Mutating a nanobody against a Methylobacterium HTH HARE-type domain

A tryptophan in a loop of the target meets framework and CDR residues of the starting nanobody, with helices and a strand completing the site. The target is an HTH HARE-type domain-containing protein from Methylobacterium, possibly just one domain of it. Every structure and outcome here comes from prediction, not experiment.

Target: MPEDKPFVVEGYEVPTRIVDAAMQEIGSRSGFRAGEIQAFLVESGVPTAAVDPKYGPWGPANRIADRLLQRARRAGLIEYRKGLWHRRPSAGARTAAGT

Starting nanobody: DVQLVESGGGLVQAGGSLRLSCAASGFTFSDYKMYWGRQAPGKGREWVSGINPDGSITAYASSVKGRFTISRDNAKNTLYLQMNNLKPEDTALYYCVKAPSPYSDDSDYDEGNHYWGQGTQVTVSS

Computed backbone of the complex, before any changes:
């Protein structure tokens, strides 16, 4: 079921198209760093400067990247090992062998 | 138990450099965001810098950007802060800080749950 609430980080409302594109980038990569997802978001126009430094040094691009990586990890799509994010072997990409 | 042990503080003249280290134990270091915080005499704590678990994303307070560099070595469970061009206003107790949860989202976060080390004193004389 789709989310009715907007995806808002530090007062920045993230357009659904950017969320979907970033999740597609996460799904299309293997052996990648979180910084690659942040770079994608910055190129899409997501700001990097902290909105209120009292609550930490992070800005929206950093925090959105983290949330989307956590979403993908909790969904079982990726795992973090040896300093990199990897696609999990049991994801749907193994359908010919695992069906 | 979580343990964060800072070292590398000291007395340095303005314009000088120091490198702080934080030895971490009691948790899977590579899963957590880490930070440096500081507290100057008579002032509240402030965030200095942060680094994500894989080290690919860093952030800095505007007062230190361009002068300080945060880094981590996940194989050694160690967090670093390279401090260059130090100023008297950098004088503070510097803390290594661990996020409360792995890969946490900080946007709605209650700061009271972060783990702070004992701190290492940095004193910058003019």
């Amino acid at each position: 079921m789709p989310e009715d609430k907007p995806f808002v980080v530090e007062g920045y409302e993230v357009p659904t198209r950017i969320v979907d594109a970033a999740m597609q980038e996460i799904g299309s990569r293997s052996g990648f760093r979180a910084g690659e997802i942040q770079a994608f978001l910055v190129e899409s126009g997501v700001p990097t400067a902290a909105v209120d430094p009292k609550y930490g040094p992070w800005g929206p691009a950093n925090r959105i990247a983290d949330r989307l990586l956590q979403r993908a990890r909790r969904a079982g799509l990726i795992e973090y090992r040896k300093g990199l994010w990897h696609r999990r072997p049991s994801a749907g990409a193994r359908t010919a062998a695992g069906t | 138990d979580v343990q964060l042990v800072e070292s590398g503080g000291g007395l340095v003249q303005a314009g000088g450099s120091l490198r702080l280290s934080c030895a971490a134990s009691g948790f899977t270091f590579s899963d957590y965001k880490m930070y440096w915080g500081r507290q100057a005499p008579g002032k509240g704590r402030e965030w200095v810098s942060g680094i994500n678990p894989d080290g690919s994303i860093t952030a800095y307070a505007s007062s230190v950007k361009g002068r300080f560099t945060i880094s981590r070595d996940n194989a050694k469970n160690t967090l670093y802060l390279q401090m260059n061009n130090l100023k008297p206003e950098d004088t503070a107790l510097y803390y290594c800080v661990k996020a409360p949860s792995p890969y946490s989202d900080d946007s709605d976060y209650d700061e009271g749950n972060h783990y702070w080390g004992q701190g290492t004193q940095v004193t910058v004389s003019s």

Residues are numbered sequentially along each chain, not by an antibody scheme. The tryptophan is target W58, and binder K33, Y35, I57 and A59 gather around it. Mutations are always in the binder, and each design is built on and compared with the reference, the best design so far.

1. Y103F removes the hydroxyl from a CDR3 tyrosine that lies against target Q70, R73, Y80 and W85 and hydrogen-bonds to Q70 through its backbone. The result is a predicted gain, and this design becomes the reference. F103 keeps only the packing against target Y80, so the contacts do not explain the improvement.

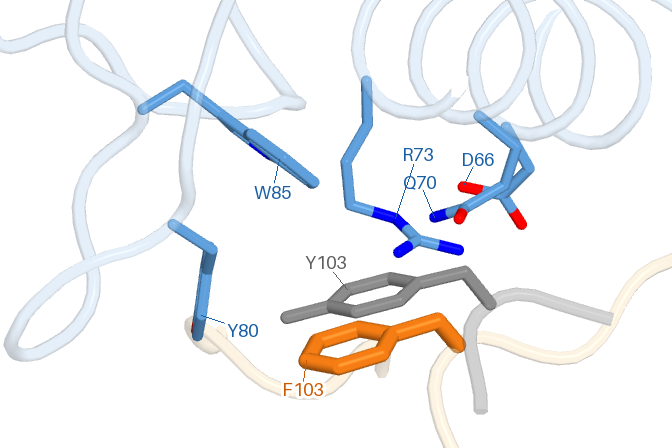
Y103F, with the old side chain in gray, the new one in orange, and target residues including Q70, R73, Y80 and W85 in blue. The close-ups each come from a single predicted structure, whose polar contacts are dashed; the description keeps to bonds found in a majority of the models.

2. K33N shortens a CDR1 lysine that rests on target W58 and forms a salt bridge with D66, while F103Q replaces the ring against target Y80. The pair is predicted to be very harmful. The binder shifts, both new residues only graze the target, and binder Y35 and W47 leave target P57. Losing the charge pair, the ring or both could be responsible.

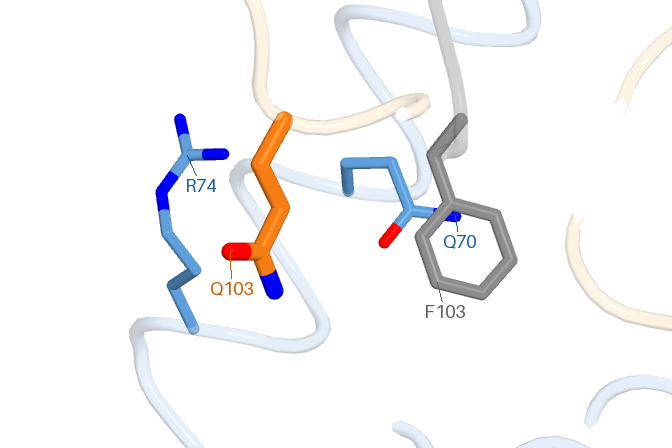
F103Q near target Q70 and R74.

3. G50L and S56D alter CDR2, where G50 skims target P57 and W58, and S56 touches target R33 and hydrogen-bonds to the G35 backbone. A large predicted loss follows, with no reliable binding arrangement. Leucine may crowd the target loop, or aspartate may suit the backbone bond poorly.

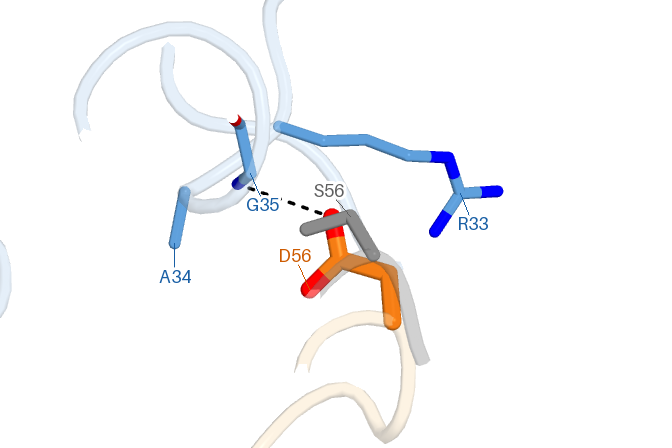
S56D beside target R33, A34 and G35.

4. Y35W enlarges a CDR1 residue that packs against target P57 and W58 and hydrogen-bonds to the latter, and F103I replaces the ring on target Y80. Together they are predicted to destabilize the complex severely. The binder cannot be placed with confidence. Tryptophan may be too bulky, or branched isoleucine a poor substitute for a flat ring.

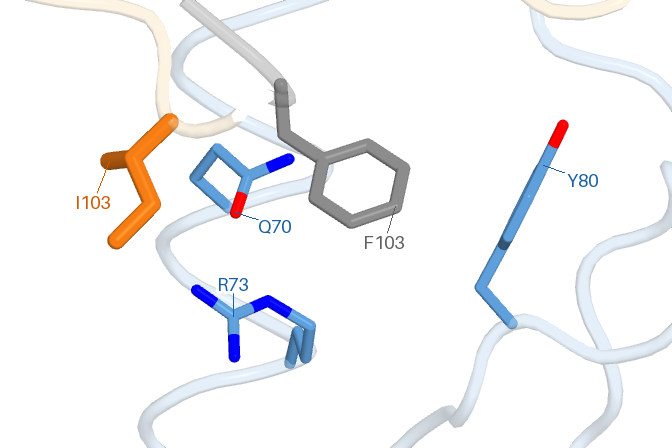
F103I with target Q70, R73 and Y80.

5. G50S adds a small side chain near target P57 and W58. D54E lengthens a CDR2 aspartate that lies against target R33 and hydrogen-bonds to the A34 backbone. The predicted loss is large, and no dependable pose emerges. Charge is conserved, which suggests a problem of reach at 54 or room at 50.

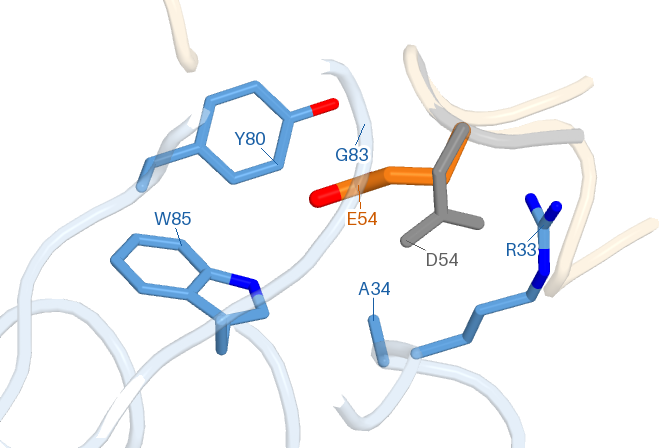
D54E among target R33, A34 and Y80.

6. S30I changes a CDR1 serine that brushes target Y80, and Y109P removes a CDR3 ring from target Y55 and R63. The combination is predicted to be harmless, and the reference stays. P109 has no steady contact, but I30 packs on target K82 and bonds to Y80 through its backbone. Binder D106 and S107 also gain hydrogen bonds, so gains may offset losses.

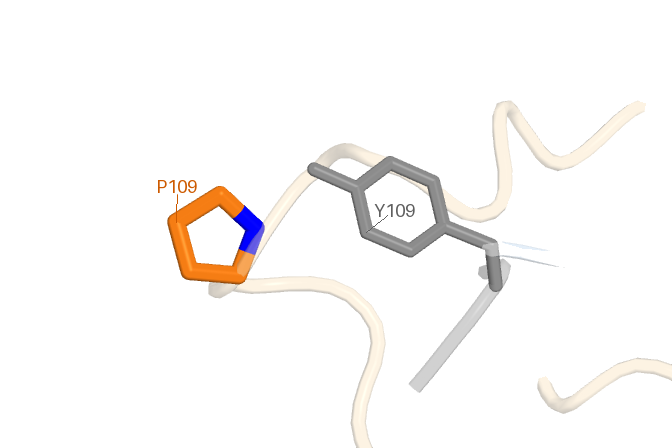
Y109P, with no target residue near enough to draw.

7. D54R and S56A replace the two residues that flank target R33 and hydrogen-bond to the backbone of target A34 and G35. This design is predicted to be very harmful and yields no trustworthy pose. Both side-chain acceptors are gone, and a positive charge now faces an arginine, either of which could unseat CDR2.

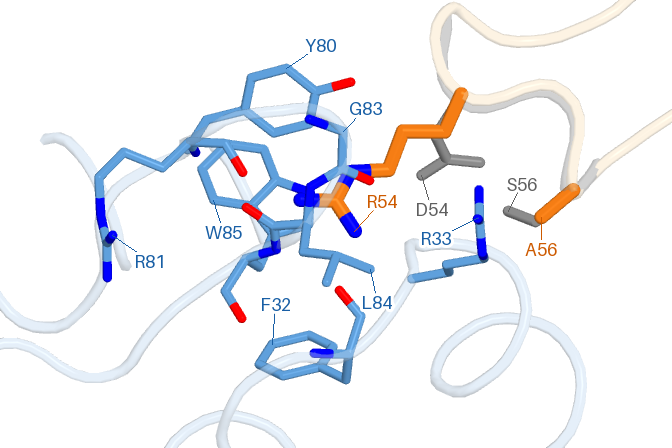
D54R and S56A near target F32, R33 and Y80.

8. I51Y in CDR2 and D108Q in CDR3 change residues that only graze target W58 and R63, respectively. The prediction is essentially unchanged, and neither mutation is kept. Y51 remains marginal, Q108 makes no lasting contact, and binder Y109 leaves target Y55. These peripheral contacts seem to matter little.

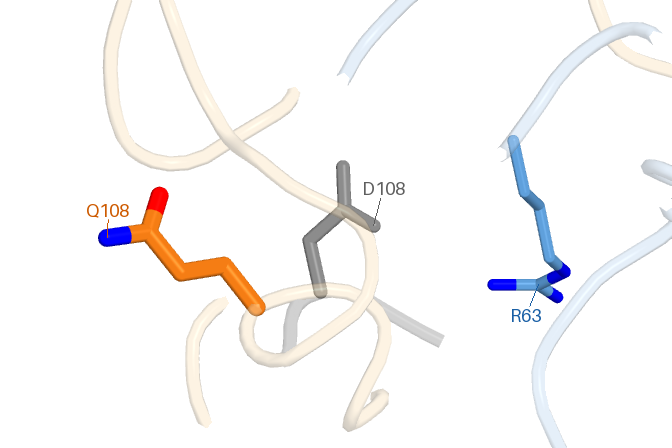
D108Q near target R63.

9. D54L puts a nonpolar side chain where aspartate meets target R33 and A34, and Y109F trims the tyrosine on target Y55 and R63. The complex is predicted to be greatly destabilized, with no credible pose. Since design 6 tolerates proline at 109, suspicion falls on leucine, which cannot accept the backbone hydrogen bond.

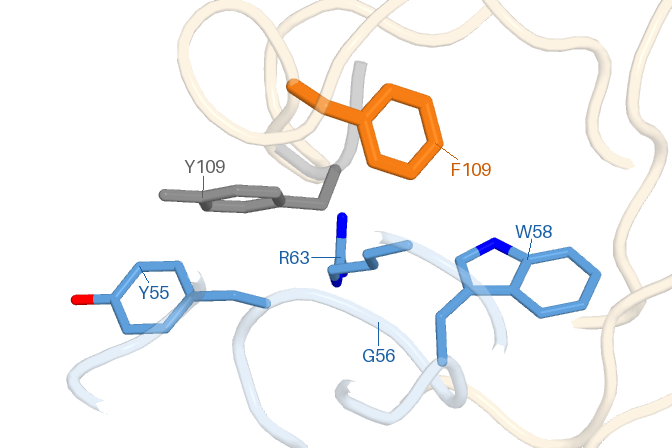
Y109F beside target Y55, G56, W58 and R63.

10. F103D swaps the ring on target Y80 for a carboxylate, again with Y109F at the contact with target Y55 and R63. A large predicted loss results, and the binder's position is unresolved. Losing aromatic packing at 103 is the likelier cause, though neither mutation is tested alone.

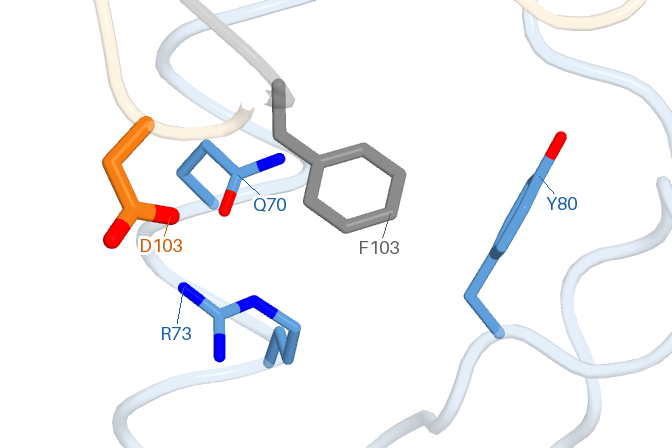
F103D with target Q70, R73 and Y80.

11. I57V shortens a CDR2 side chain nestled among target A34, G35, Q38, W58 and N62. It is predicted to be harmless but is not adopted. Valine loses A34 and G35 and keeps the rest, which apparently suffices.

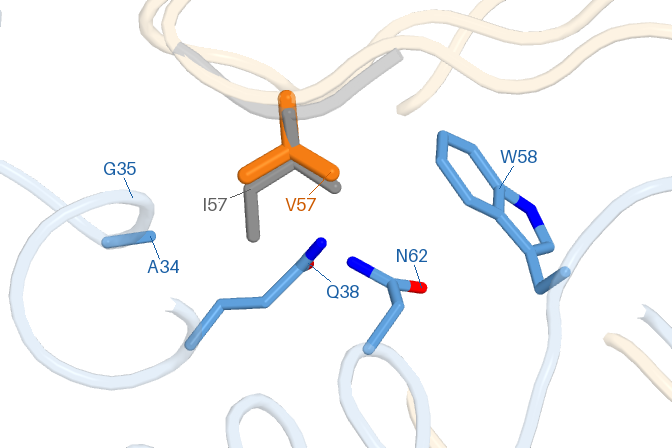
I57V among target A34, G35, Q38, W58 and N62.

12. D31E lengthens a CDR1 residue at the edge of target Y80, and S104G strips a CDR3 serine with no steady target contact. The pair is predicted to be helpful and becomes the reference. E31 still only brushes Y80, while the G104 backbone hydrogen-bonds to target Q70. Glycine's flexibility may allow that bond, but the credit cannot be divided.

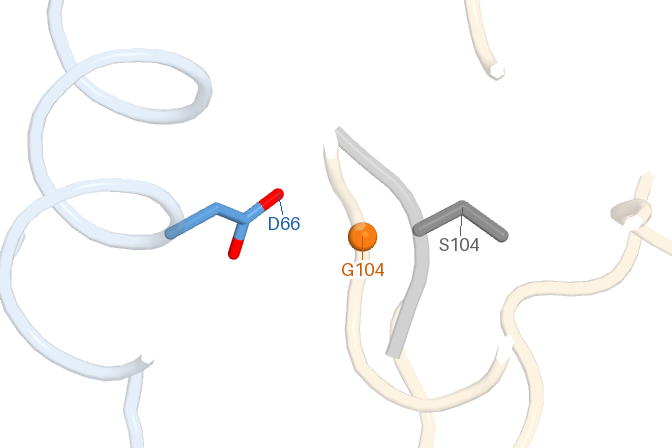
S104G near target D66.

13. D54R now comes alone, replacing the aspartate that packs on target R33 and hydrogen-bonds to both R33 and the A34 backbone. The predicted loss is large, leaving no convincing pose. This mutation could therefore account for design 7 by itself. With glutamate and leucine also appearing in heavy losses, the site probably needs a short acceptor as well as a compatible charge.

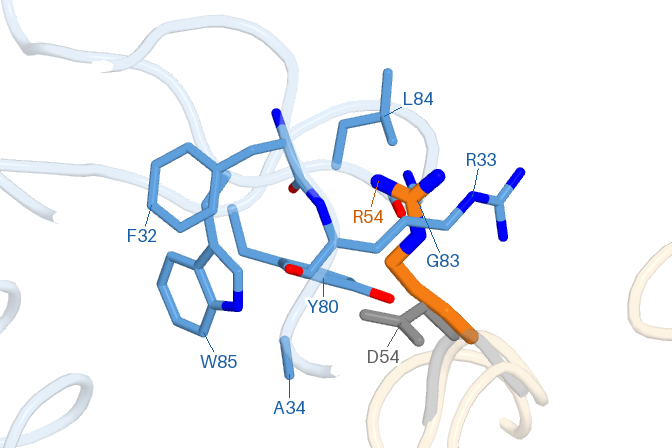
D54R among target F32, R33, A34 and Y80.

14. S101N changes a CDR3 serine that has no lasting contact with the target. The predicted effect is neutral, and the reference stands. Asparagine finds no partner either, probably explaining the indifference.

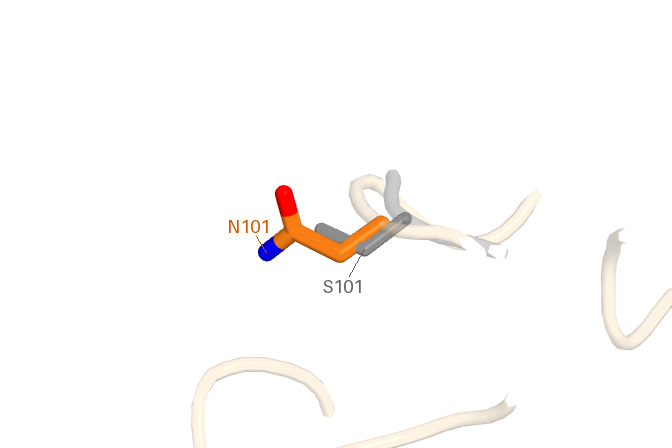
S101N, with no target residue within drawing range.

15. N52L replaces a CDR2 asparagine that lightly touches target A34 and W58. It is predicted to destabilize the complex strongly. Yet L52 packs on target W58 and binder F103 gains contact with target Q70, so the contacts offer no explanation. Asparagine may help shape the loop carrying binder D54 and S56.

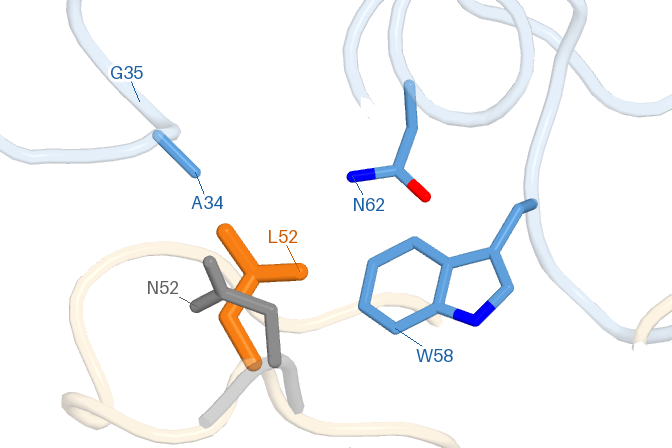
N52L beside target A34, G35, W58 and N62.

16. G104N adds a side chain to the glycine whose backbone bonds to target Q70. There is little predicted change, and glycine is retained. N104 merely grazes target D66, but the binder F103 backbone takes over the Q70 bond and binder D105 engages D66 and R67. Binder K33, D54 and D106 each lose a polar contact, so the exchanges seem to balance.

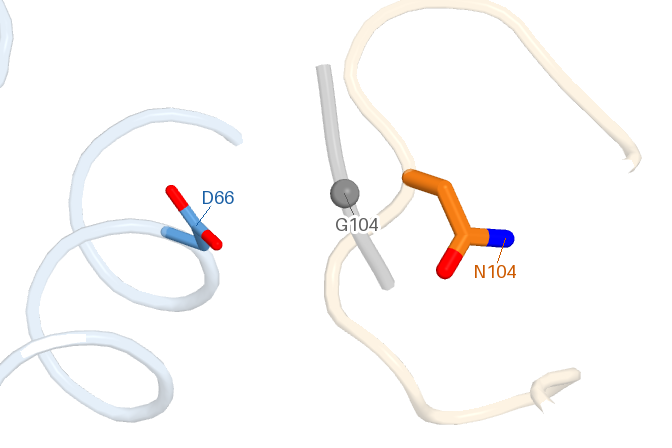
G104N near target D66.

17. Y35T shrinks the tyrosine that packs on target P57 and W58 and hydrogen-bonds to W58, while G112D adds a charge at a CDR3 position with no steady contact. This brings a predicted gain and a new reference. T35 keeps the packing without the hydrogen bond, D112 finds no stable partner, and binder I57 leaves target W58. A smaller residue may ease crowding, consistent with design 4, but D112 could contribute indirectly.

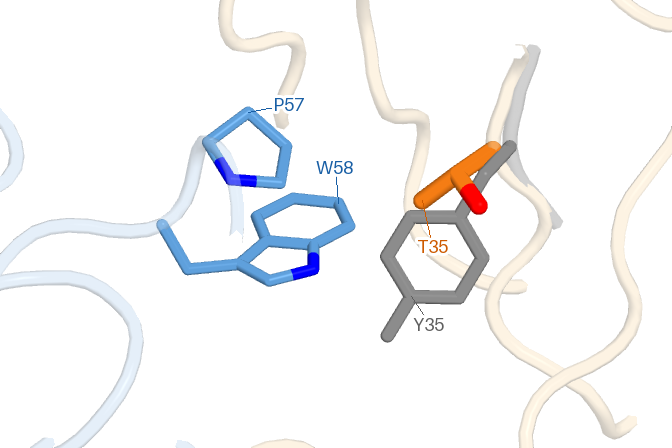
Y35T against target P57 and W58.

Design 17 is the best overall. It carries D31E, Y35T, Y103F, S104G and G112D, with a large predicted gain over the start and a confidently modelled interface.

Final nanobody: DVQLVESGGGLVQAGGSLRLSCAASGFTFSEYKMTWGRQAPGKGREWVSGINPDGSITAYASSVKGRFTISRDNAKNTLYLQMNNLKPEDTALYYCVKAPSPFGDDSDYDEDNHYWGQGTQVTVSS

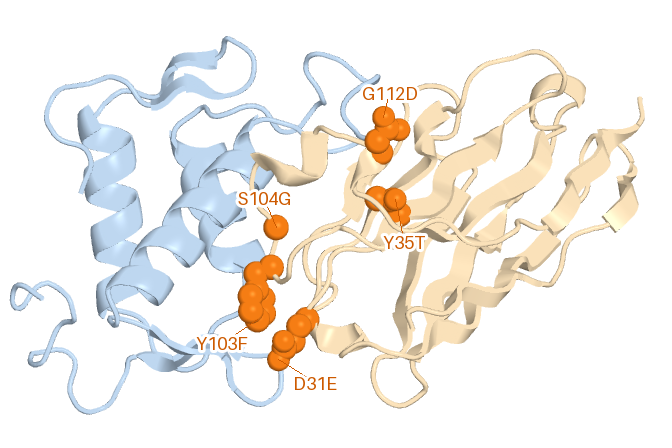
The final complex, with the target in pale blue, the binder in pale orange and the mutated side chains as orange spheres.

The predictions favor a binder that covers the target's P57–W58 loop with compact T35 and A59 and framework W47, while K33 reaches target N62 and D66. In CDR2 they favor aspartate at 54 and serine at 56 to meet the backbone of target A34 and G35, asparagine at 52, and isoleucine or valine at 57. In CDR3 they favor phenylalanine at 103 against target Y80 and W85, with nearby backbone bonds to Q70. Binder positions 30, 51, 101, 108 and 109 look more permissive.

The clearest mutations to avoid are D54R and N52L, each predicted to be very harmful alone. Other replacements at 54, side chains at 50, tryptophan at 35, nonaromatic residues at 103 and changes to K33 or S56 are also suspect, though their predicted losses all come in pairs.